# Editing a minibinder against a Chitinophaga OB-fold protein

The target is a bacterial OB-fold domain-containing protein from Chitinophaga.

Target sequence: MKQLLTSILLFTTVAFVIPPQEQLTVGEVLRKARQLDRDSTTVQLIGYITGKVSKGLYKFEDKTAEIKVYIDDNYLPAKPFDDRIQMVVYAWVQYEQNKPVTLRANRLVTEF

Starting binder sequence: GEEEEEEAEFREAYRLKREVFAEILREGERAAEEGSEDAYDLFMEAYEVLAGIRRSYERFLRRRRAA

The predicted pose of the binder on its target:
Amino acid sequence: MKQLLTSILLFTTVAFVIPPQEQLTVGEVLRKARQLDRDSTTVQLIGYITGKVSKGLYKFEDKTAEIKVYIDDNYLPAKPFDDRIQMVVYAWVQYEQNKPVTLRANRLVTEF
Amino acid sequence: GEEEEEEAEFREAYRLKREVFAEILREGERAAEEGSEDAYDLFMEAYEVLAGIRRSYERFLRRRRAA
């Protein structure tokens, strides 16, 4: 009886594995960056694009922290936006030892 | 009014960013005590969070002047 219940619980746990997409804050991304990069998790972030660092590289900020985001031109919204418009970014987390954590958008950036 | 709401929102964000900074800094200190190679990266991340707080404050001040 007990071993049967243990087997059912383990099987049920495996069956409910959550998809690799998570809505997170920038602060949470910074703390989990190595794991998120390793698992190739797409993160959803809601915040503001506060400036352009260079071609294809932007500053993104929410209430918790700031992070740099690579956004290919094809993922930029066609409608003009500024740092007062709340945006939704879906991205991979890029972790590399001895370098700041960055994001790479993998979907169209949209208004929230 | 609107200026009071913007200041309150900035104060809340500033508080949250400081909490994130403190948490990452503590993780770096623990990593350093353990001799972990992660310590350098964690201290670098904490530094970046702090620099971001300064930039956020400068943006808030710039908006106040424009209003």
């Amino acid at each position: 009886m007990k071993q049967l219940l243990t087997s059912i619980l383990l099987f049920t746990t495996v069956a409910f594995v959550i998809p690799p997409q998570e809505q997170l804050t920038v602060g949470e991304v910074l703390r989990k960056a190595r794991q998120l990069d390793r698992d190739s998790t797409t993160v959803q972030l809601i915040g503001y694009i506060t400036g352009k660092v260079s071609k294809g590289l932007y500053k993104f900020e929410d209430k918790t922290a700031e992070i740099k985001v690579y956004i290919d031109d094809n993922y930029l919204p066609a409608k003009p936006f500024d740092d007062r418009i709340q945006m939704v970014v879906y991205a991979w987390v890029q972790y590399e030892q001895n370098k700041p954590v960055t994001l790479r958008a993998n979907r169209l950036v949209t208004e929230f | 009014g609107e200026e009071e709401e913007e200041e309150a929102e900035f104060r809340e964000a500033y508080r949250l960013k400081r909490e994130v900074f403190a948490e990452i800094l503590r993780e770096g200190e623990r990593a350093a005590e353990e001799g972990s190679e992660d310590a350098y990266d964690l201290f670098m991340e904490a530094y970046e969070v702090l620099a971001g707080i300064r930039r956020s404050y400068e943006r808030f001040l710039r908006r106040r002047r424009a209003a």

All structures and binding effects described here are computed predictions, and none has been measured.

## 1. S36D

S36D, in the loop between the binder's two helices, ranks far lower than the starting design. S36 has no steady contact with the target, and the D36 variant cannot be placed on it reliably, so contacts don't explain the drop. One possibility is that another carboxylate beside the binder's E37 and D38 disturbs the turn. The starting design remains the template, the sequence that receives the next edit.

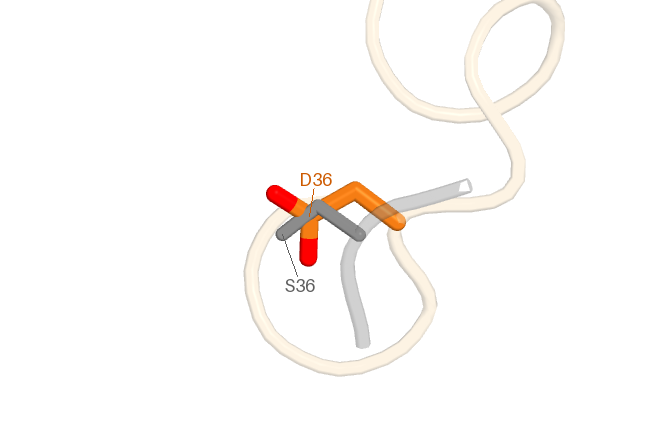
S36D laid onto the earlier pose, with the old side chain gray and the new one orange; target residues, blue in close-ups, are too distant to be drawn here. Each close-up shows one of several predicted models, with close polar atoms joined by dashes; the description keeps to bonds found in a majority of the models.

## 2. E45K

E45K, a charge reversal in helix 2, gives a better predicted binder. The glutamate rests against target V101 and hydrogen bonds to its backbone. The lysine still touches V101, also lies against target Y95, and bonds to the backbone of target K99 instead. Its long methylene chain plausibly suits these nonpolar side chains while its amine reaches a backbone carbonyl. K45 goes into the template.

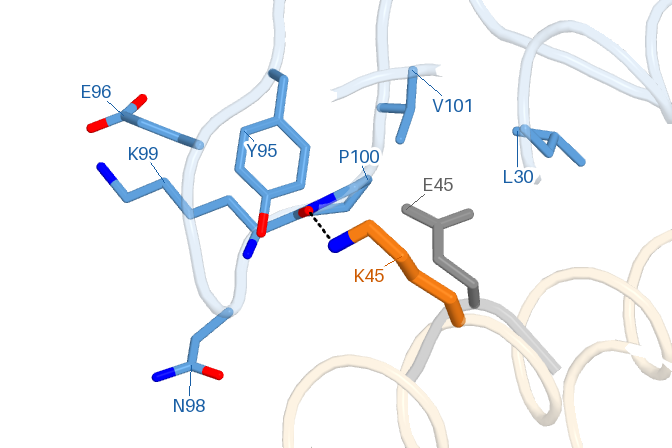
E45K among target residues including Y95, K99, P100 and V101.

## 3. V20T, D38E and K45T

Together, V20T in helix 1 and D38E and K45T in helix 2 outperform the template in silico. At position 20, valine's contacts with target G27 and T64 give way to a threonine hydrogen bond with the T64 backbone. E38 keeps the salt bridge that D38 makes to target R34 and, being one methylene longer, also leans against that arginine. T45 gives up the lysine's contacts and meets target L30.

Elsewhere, binder I24 also reaches L30 and binder E37 bonds to target Q97, while some contact with target N98 is lost. No single edit can take the credit, and all three are carried forward.

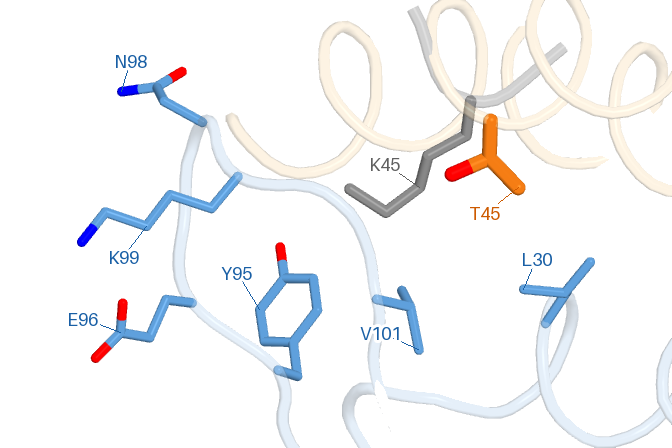
K45T with target L30, Y95, K99, V101 and their neighbors.

## 4. E27D, E37D and G52H

The combination of E27D in helix 1, E37D in the loop and G52H in helix 2 is superior by the score. D27 holds the salt bridge to target R31, though it no longer lies along that side chain. Where E37 only hydrogen bonds to target Q97, D37 sits against Q97, makes a backbone hydrogen bond with it and forms a salt bridge to target R34. H52 reaches target E61, A65 and E66 from a position where glycine has no lasting contact.

Binder K17 loses some contacts around target E61, D62 and A65. The extra charge pair and the newly covered strand surface may both help, but their effects aren't separated. All three edits join the template.

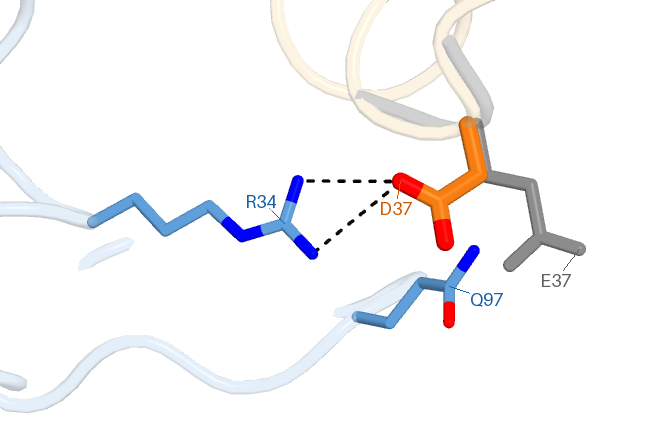
E37D beside target R34 and Q97.

## 5. T45G

Removing a helix 2 side chain with T45G is computed to be unfavorable. Threonine touches target L30, whereas glycine has nothing to reach it with. The salt bridge from binder K17 to target E61 and the bond from binder T20 to target T64 also disappear. Lost nonpolar contact and glycine's poor helix propensity are both reasonable explanations. The template keeps T45.

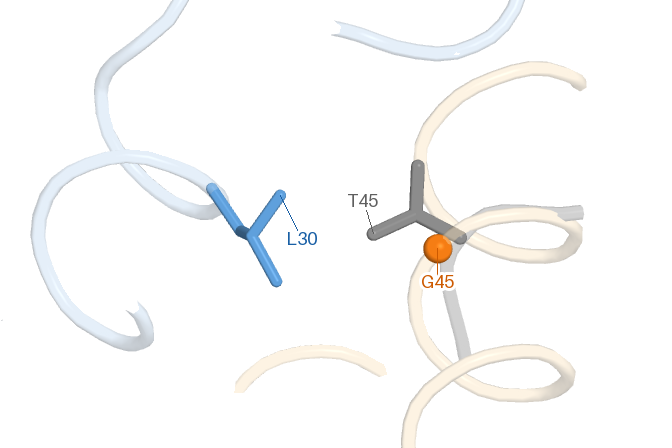
T45G next to target L30.

## 6. E23W

E23W in helix 1 leaves the ranking about where it is. The glutamate both lies against target R31 and pairs with its charge, while tryptophan retains only the surface contact. This salt bridge therefore looks dispensable, perhaps because binder D27 still pairs with R31 and an aromatic ring is a reasonable neighbor for arginine. The edit is not adopted.

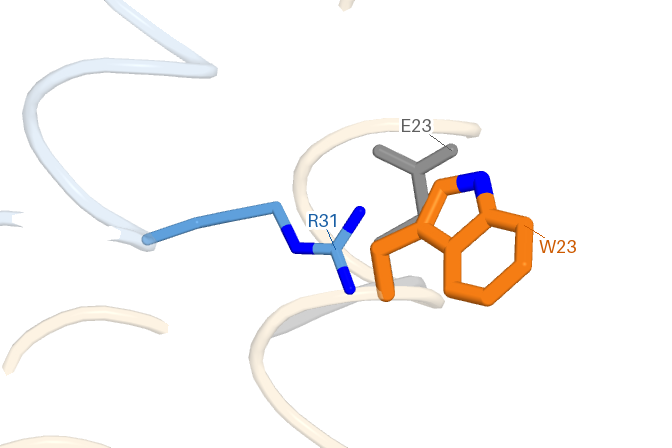
E23W alongside target R31.

## 7. A13L, R55Q and R63Y

With A13L in helix 1 and R55Q and R63Y in helix 2, the variant is a poorer predicted binder. L13 contacts target K63, just as alanine does. Q55 only grazes target E66, where arginine forms a salt bridge, and Y63 loses the bridge to target D83 without finding another partner. Giving up two charge pairs is the likeliest cause, although the edits are not tested separately. None is kept.

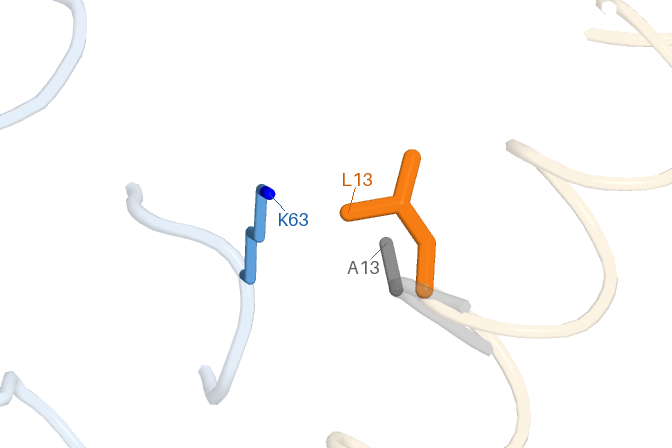
A13L near target K63.

## 8. H52Y

H52Y in helix 2 underperforms the template in silico. Tyrosine covers the same target residues as histidine (E61, A65 and E66) and adds a hydrogen bond to E61. However, binder K17 loses its salt bridge to E61, binder T20 its bond to target T64, and binder R63 its bridge to target D83. The larger ring may shift the binder enough to cost more than the new bond provides. H52 stays.

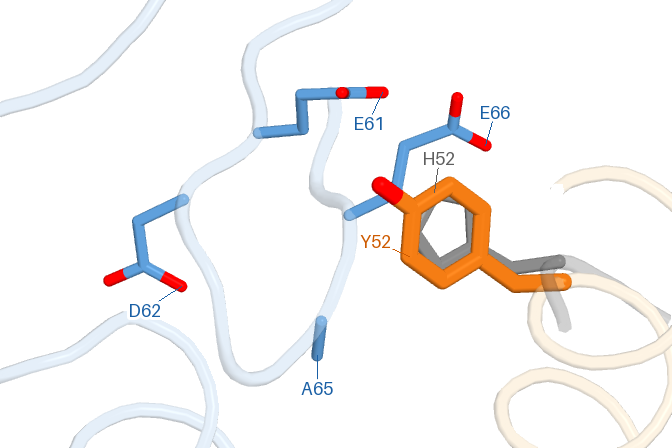
H52Y with target E61, D62, A65 and E66.

## 9. E38F

E38F, at the start of helix 2, is computed to be roughly neutral. Phenylalanine cannot make the glutamate's salt bridge to target R34, but it stays against that residue and also touches target Y95. The aromatic contact may offset the lost charge pair, especially with binder D37 still serving R34. The template is unchanged.

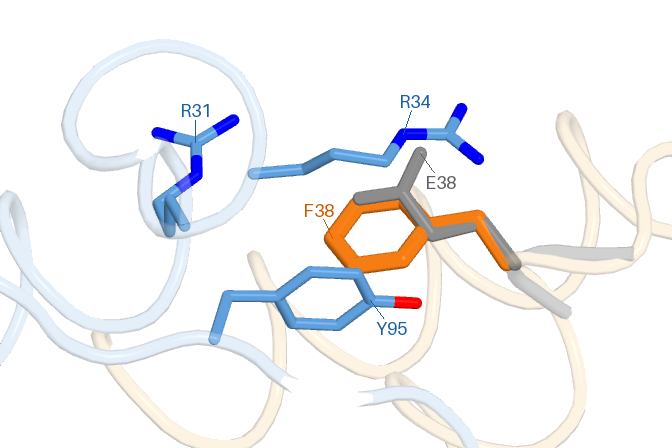
E38F amid target R31, R34 and Y95.

## 10. E12W, T20H and D27Q

The helix 1 edits E12W, T20H and D27Q make a variant that is far inferior by the score. W12 settles against target K63, which glutamate only skims. H20 trades threonine's backbone bond for contacts with target G27, E28, R31 and T64, including a hydrogen bond to R31. Q27 loses the aspartate's salt bridge and hardly reaches R31.

Binder A13 and L16 also come off K63, and binder K17 loses its bridge to target E61. The bulkier residues may displace the helix just as its charge pairing weakens, so new contacts alone are a poor guide. The edits are discarded.

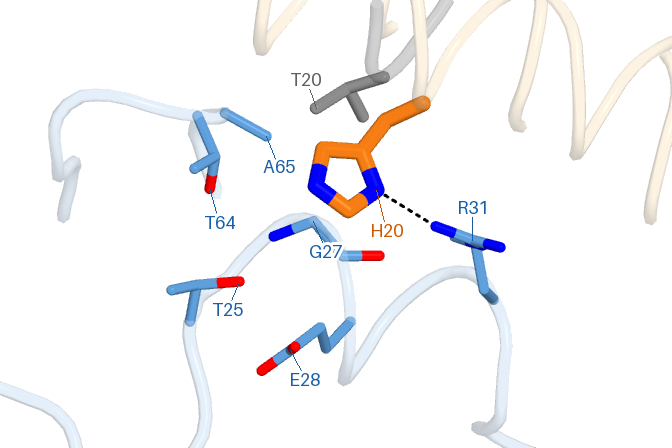
T20H surrounded by target residues including G27, E28, R31 and T64.

## 11. A13Y, K17H and D27M

A13Y, K17H and D27M, also in helix 1, yield a much poorer predicted binder. Y13 keeps alanine's contact with target K63 and adds a hydrogen bond to target E61. H17 bonds to the backbone of target K63 and A65 but lacks lysine's salt bridge to E61. M27 touches target R31 without aspartate's complementary charge, and binder R63 loses its bridge to target D83.

New hydrogen bonds apparently fail to replace these charge pairs. Both this variant and the previous one remove the acid at position 27, which suggests that it matters but does not prove it. The template stands.

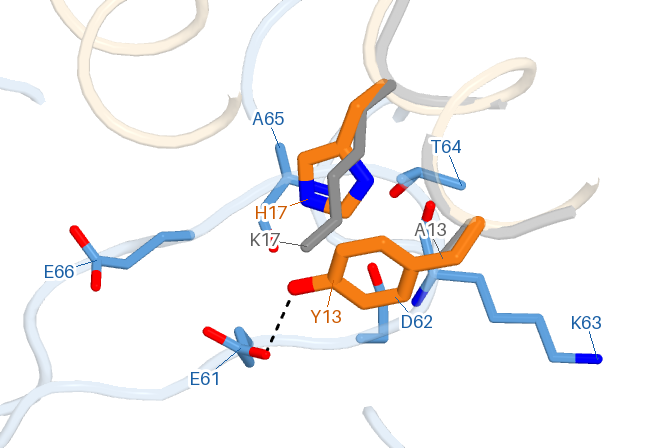
K17H and A13Y along the target stretch from E61 to E66.

## 12. E12T

The ranking is essentially unchanged by E12T in helix 1. Glutamate and threonine both make only glancing contact with target K63, so this position seems peripheral and its charge unimportant. E12 is retained.

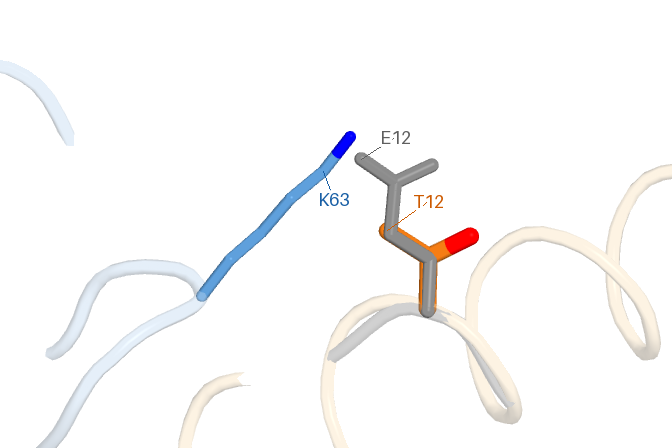
E12T and target K63.

## 13. E23D

E23D in helix 1 performs on a par with the template in silico. The shorter acid preserves both the surface contact and the salt bridge with target R31. Taken with E23W, this suggests that position 23 tolerates quite different side chains. The template keeps E23.

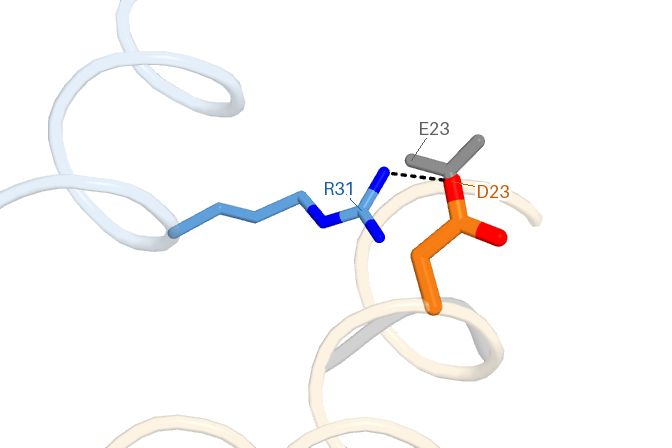
E23D beside target R31.

## 14. T20V, I24L and E33R

T20V, I24L and E33R, all in helix 1, come out about level by the score. V20 exchanges the backbone bond with target T64 for contact with target G27. L24 keeps isoleucine's contact with target R31 but loses L30, and neither residue at position 33 engages the target steadily.

Binder K17 also loses its bridge to target E61 and bonds to the target K63 backbone, while binder H52 bonds to E61. Neither the T20 bond nor the K17 bridge appears indispensable, though gains could be masking losses. These edits are not carried forward.

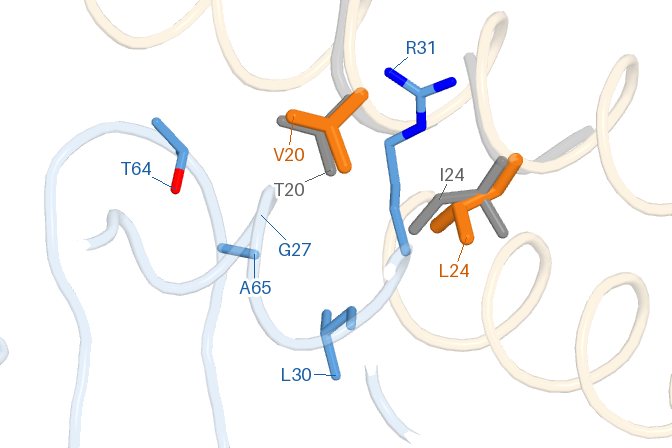
T20V and I24L with target G27, L30, R31, T64 and A65.

## 15. H52N

H52N in helix 2 makes a comparable predicted binder. Asparagine keeps histidine's contact with target E66, loses A65, and hydrogen bonds to E61 rather than resting against it. Since histidine and asparagine fare alike and tyrosine fares worse, the site may prefer a polar side chain of moderate size. H52 remains in the template.

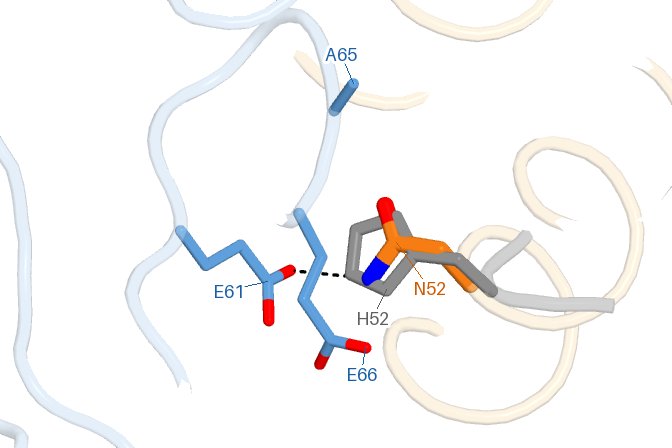
H52N facing target E61, A65 and E66.

## 16. E48L

E48L in helix 2 ranks about the same as the template. Leucine sits against target P100, which glutamate only brushes. Binder Y40 and M44 also gain contact with target N98, and M44 with K99. The contacts don't explain why this extra coverage brings no gain, and the edit is left out.

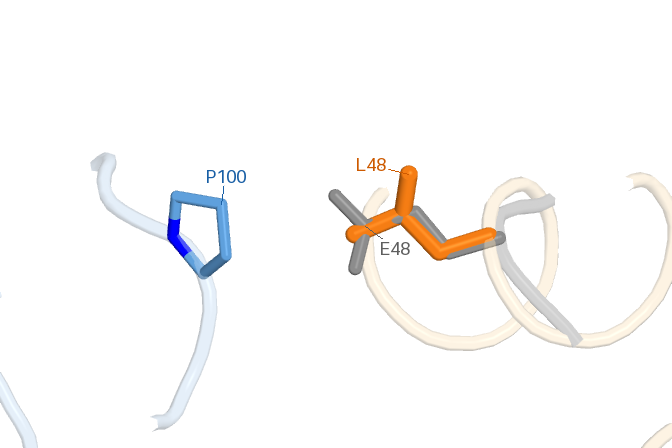
E48L next to target P100.

## The final design and what the predictions favor

The best design is variant 4, which ranks far higher than the start and has a confidently predicted interface. Relative to the starting sequence, it carries V20T, E27D, E37D, D38E, E45T and G52H.

Final binder sequence: GEEEEEEAEFREAYRLKRETFAEILRDGERAAEEGSDEAYDLFMTAYEVLAHIRRSYERFLRRRRAA

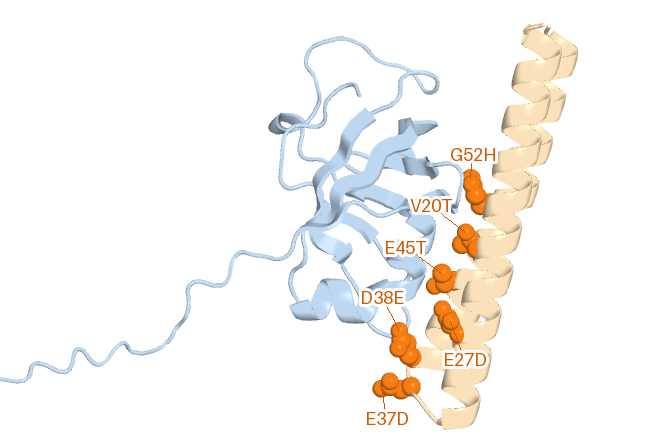
The whole final complex, with the target pale blue, the binder pale orange and side chains that differ from the start as orange spheres.

The predictions favor a binder that complements two oppositely charged regions. On the target's helix, R31 pairs with binder E23 and D27, and R34 with binder D37 and E38. Positions 23 and 38 can each take an aromatic residue with little change, whereas an acid looks worth keeping at 27 and 37, on the evidence of combined edits. The target's acidic E61, E66 and D83 are met by basic side chains: binder K17 and R59 at E61, R55 at E66, and R63 at D83.

Between these charge pairs, modest side chains are favored. Binder A13 and L16 cover target K63, position 20 suits threonine or valine, and position 52 suits histidine or asparagine. Binder I24 and T45 cover target L30. At position 45, lysine ranks above glutamate and threonine above glycine.

The predictions argue against aspartate at binder position 36, glycine at 45 and tyrosine at 52. They also disfavor combinations that add bulk at 12, 13 or 20 while removing the charges at 17, 27, 55 or 63, even when the new side chains make contacts of their own.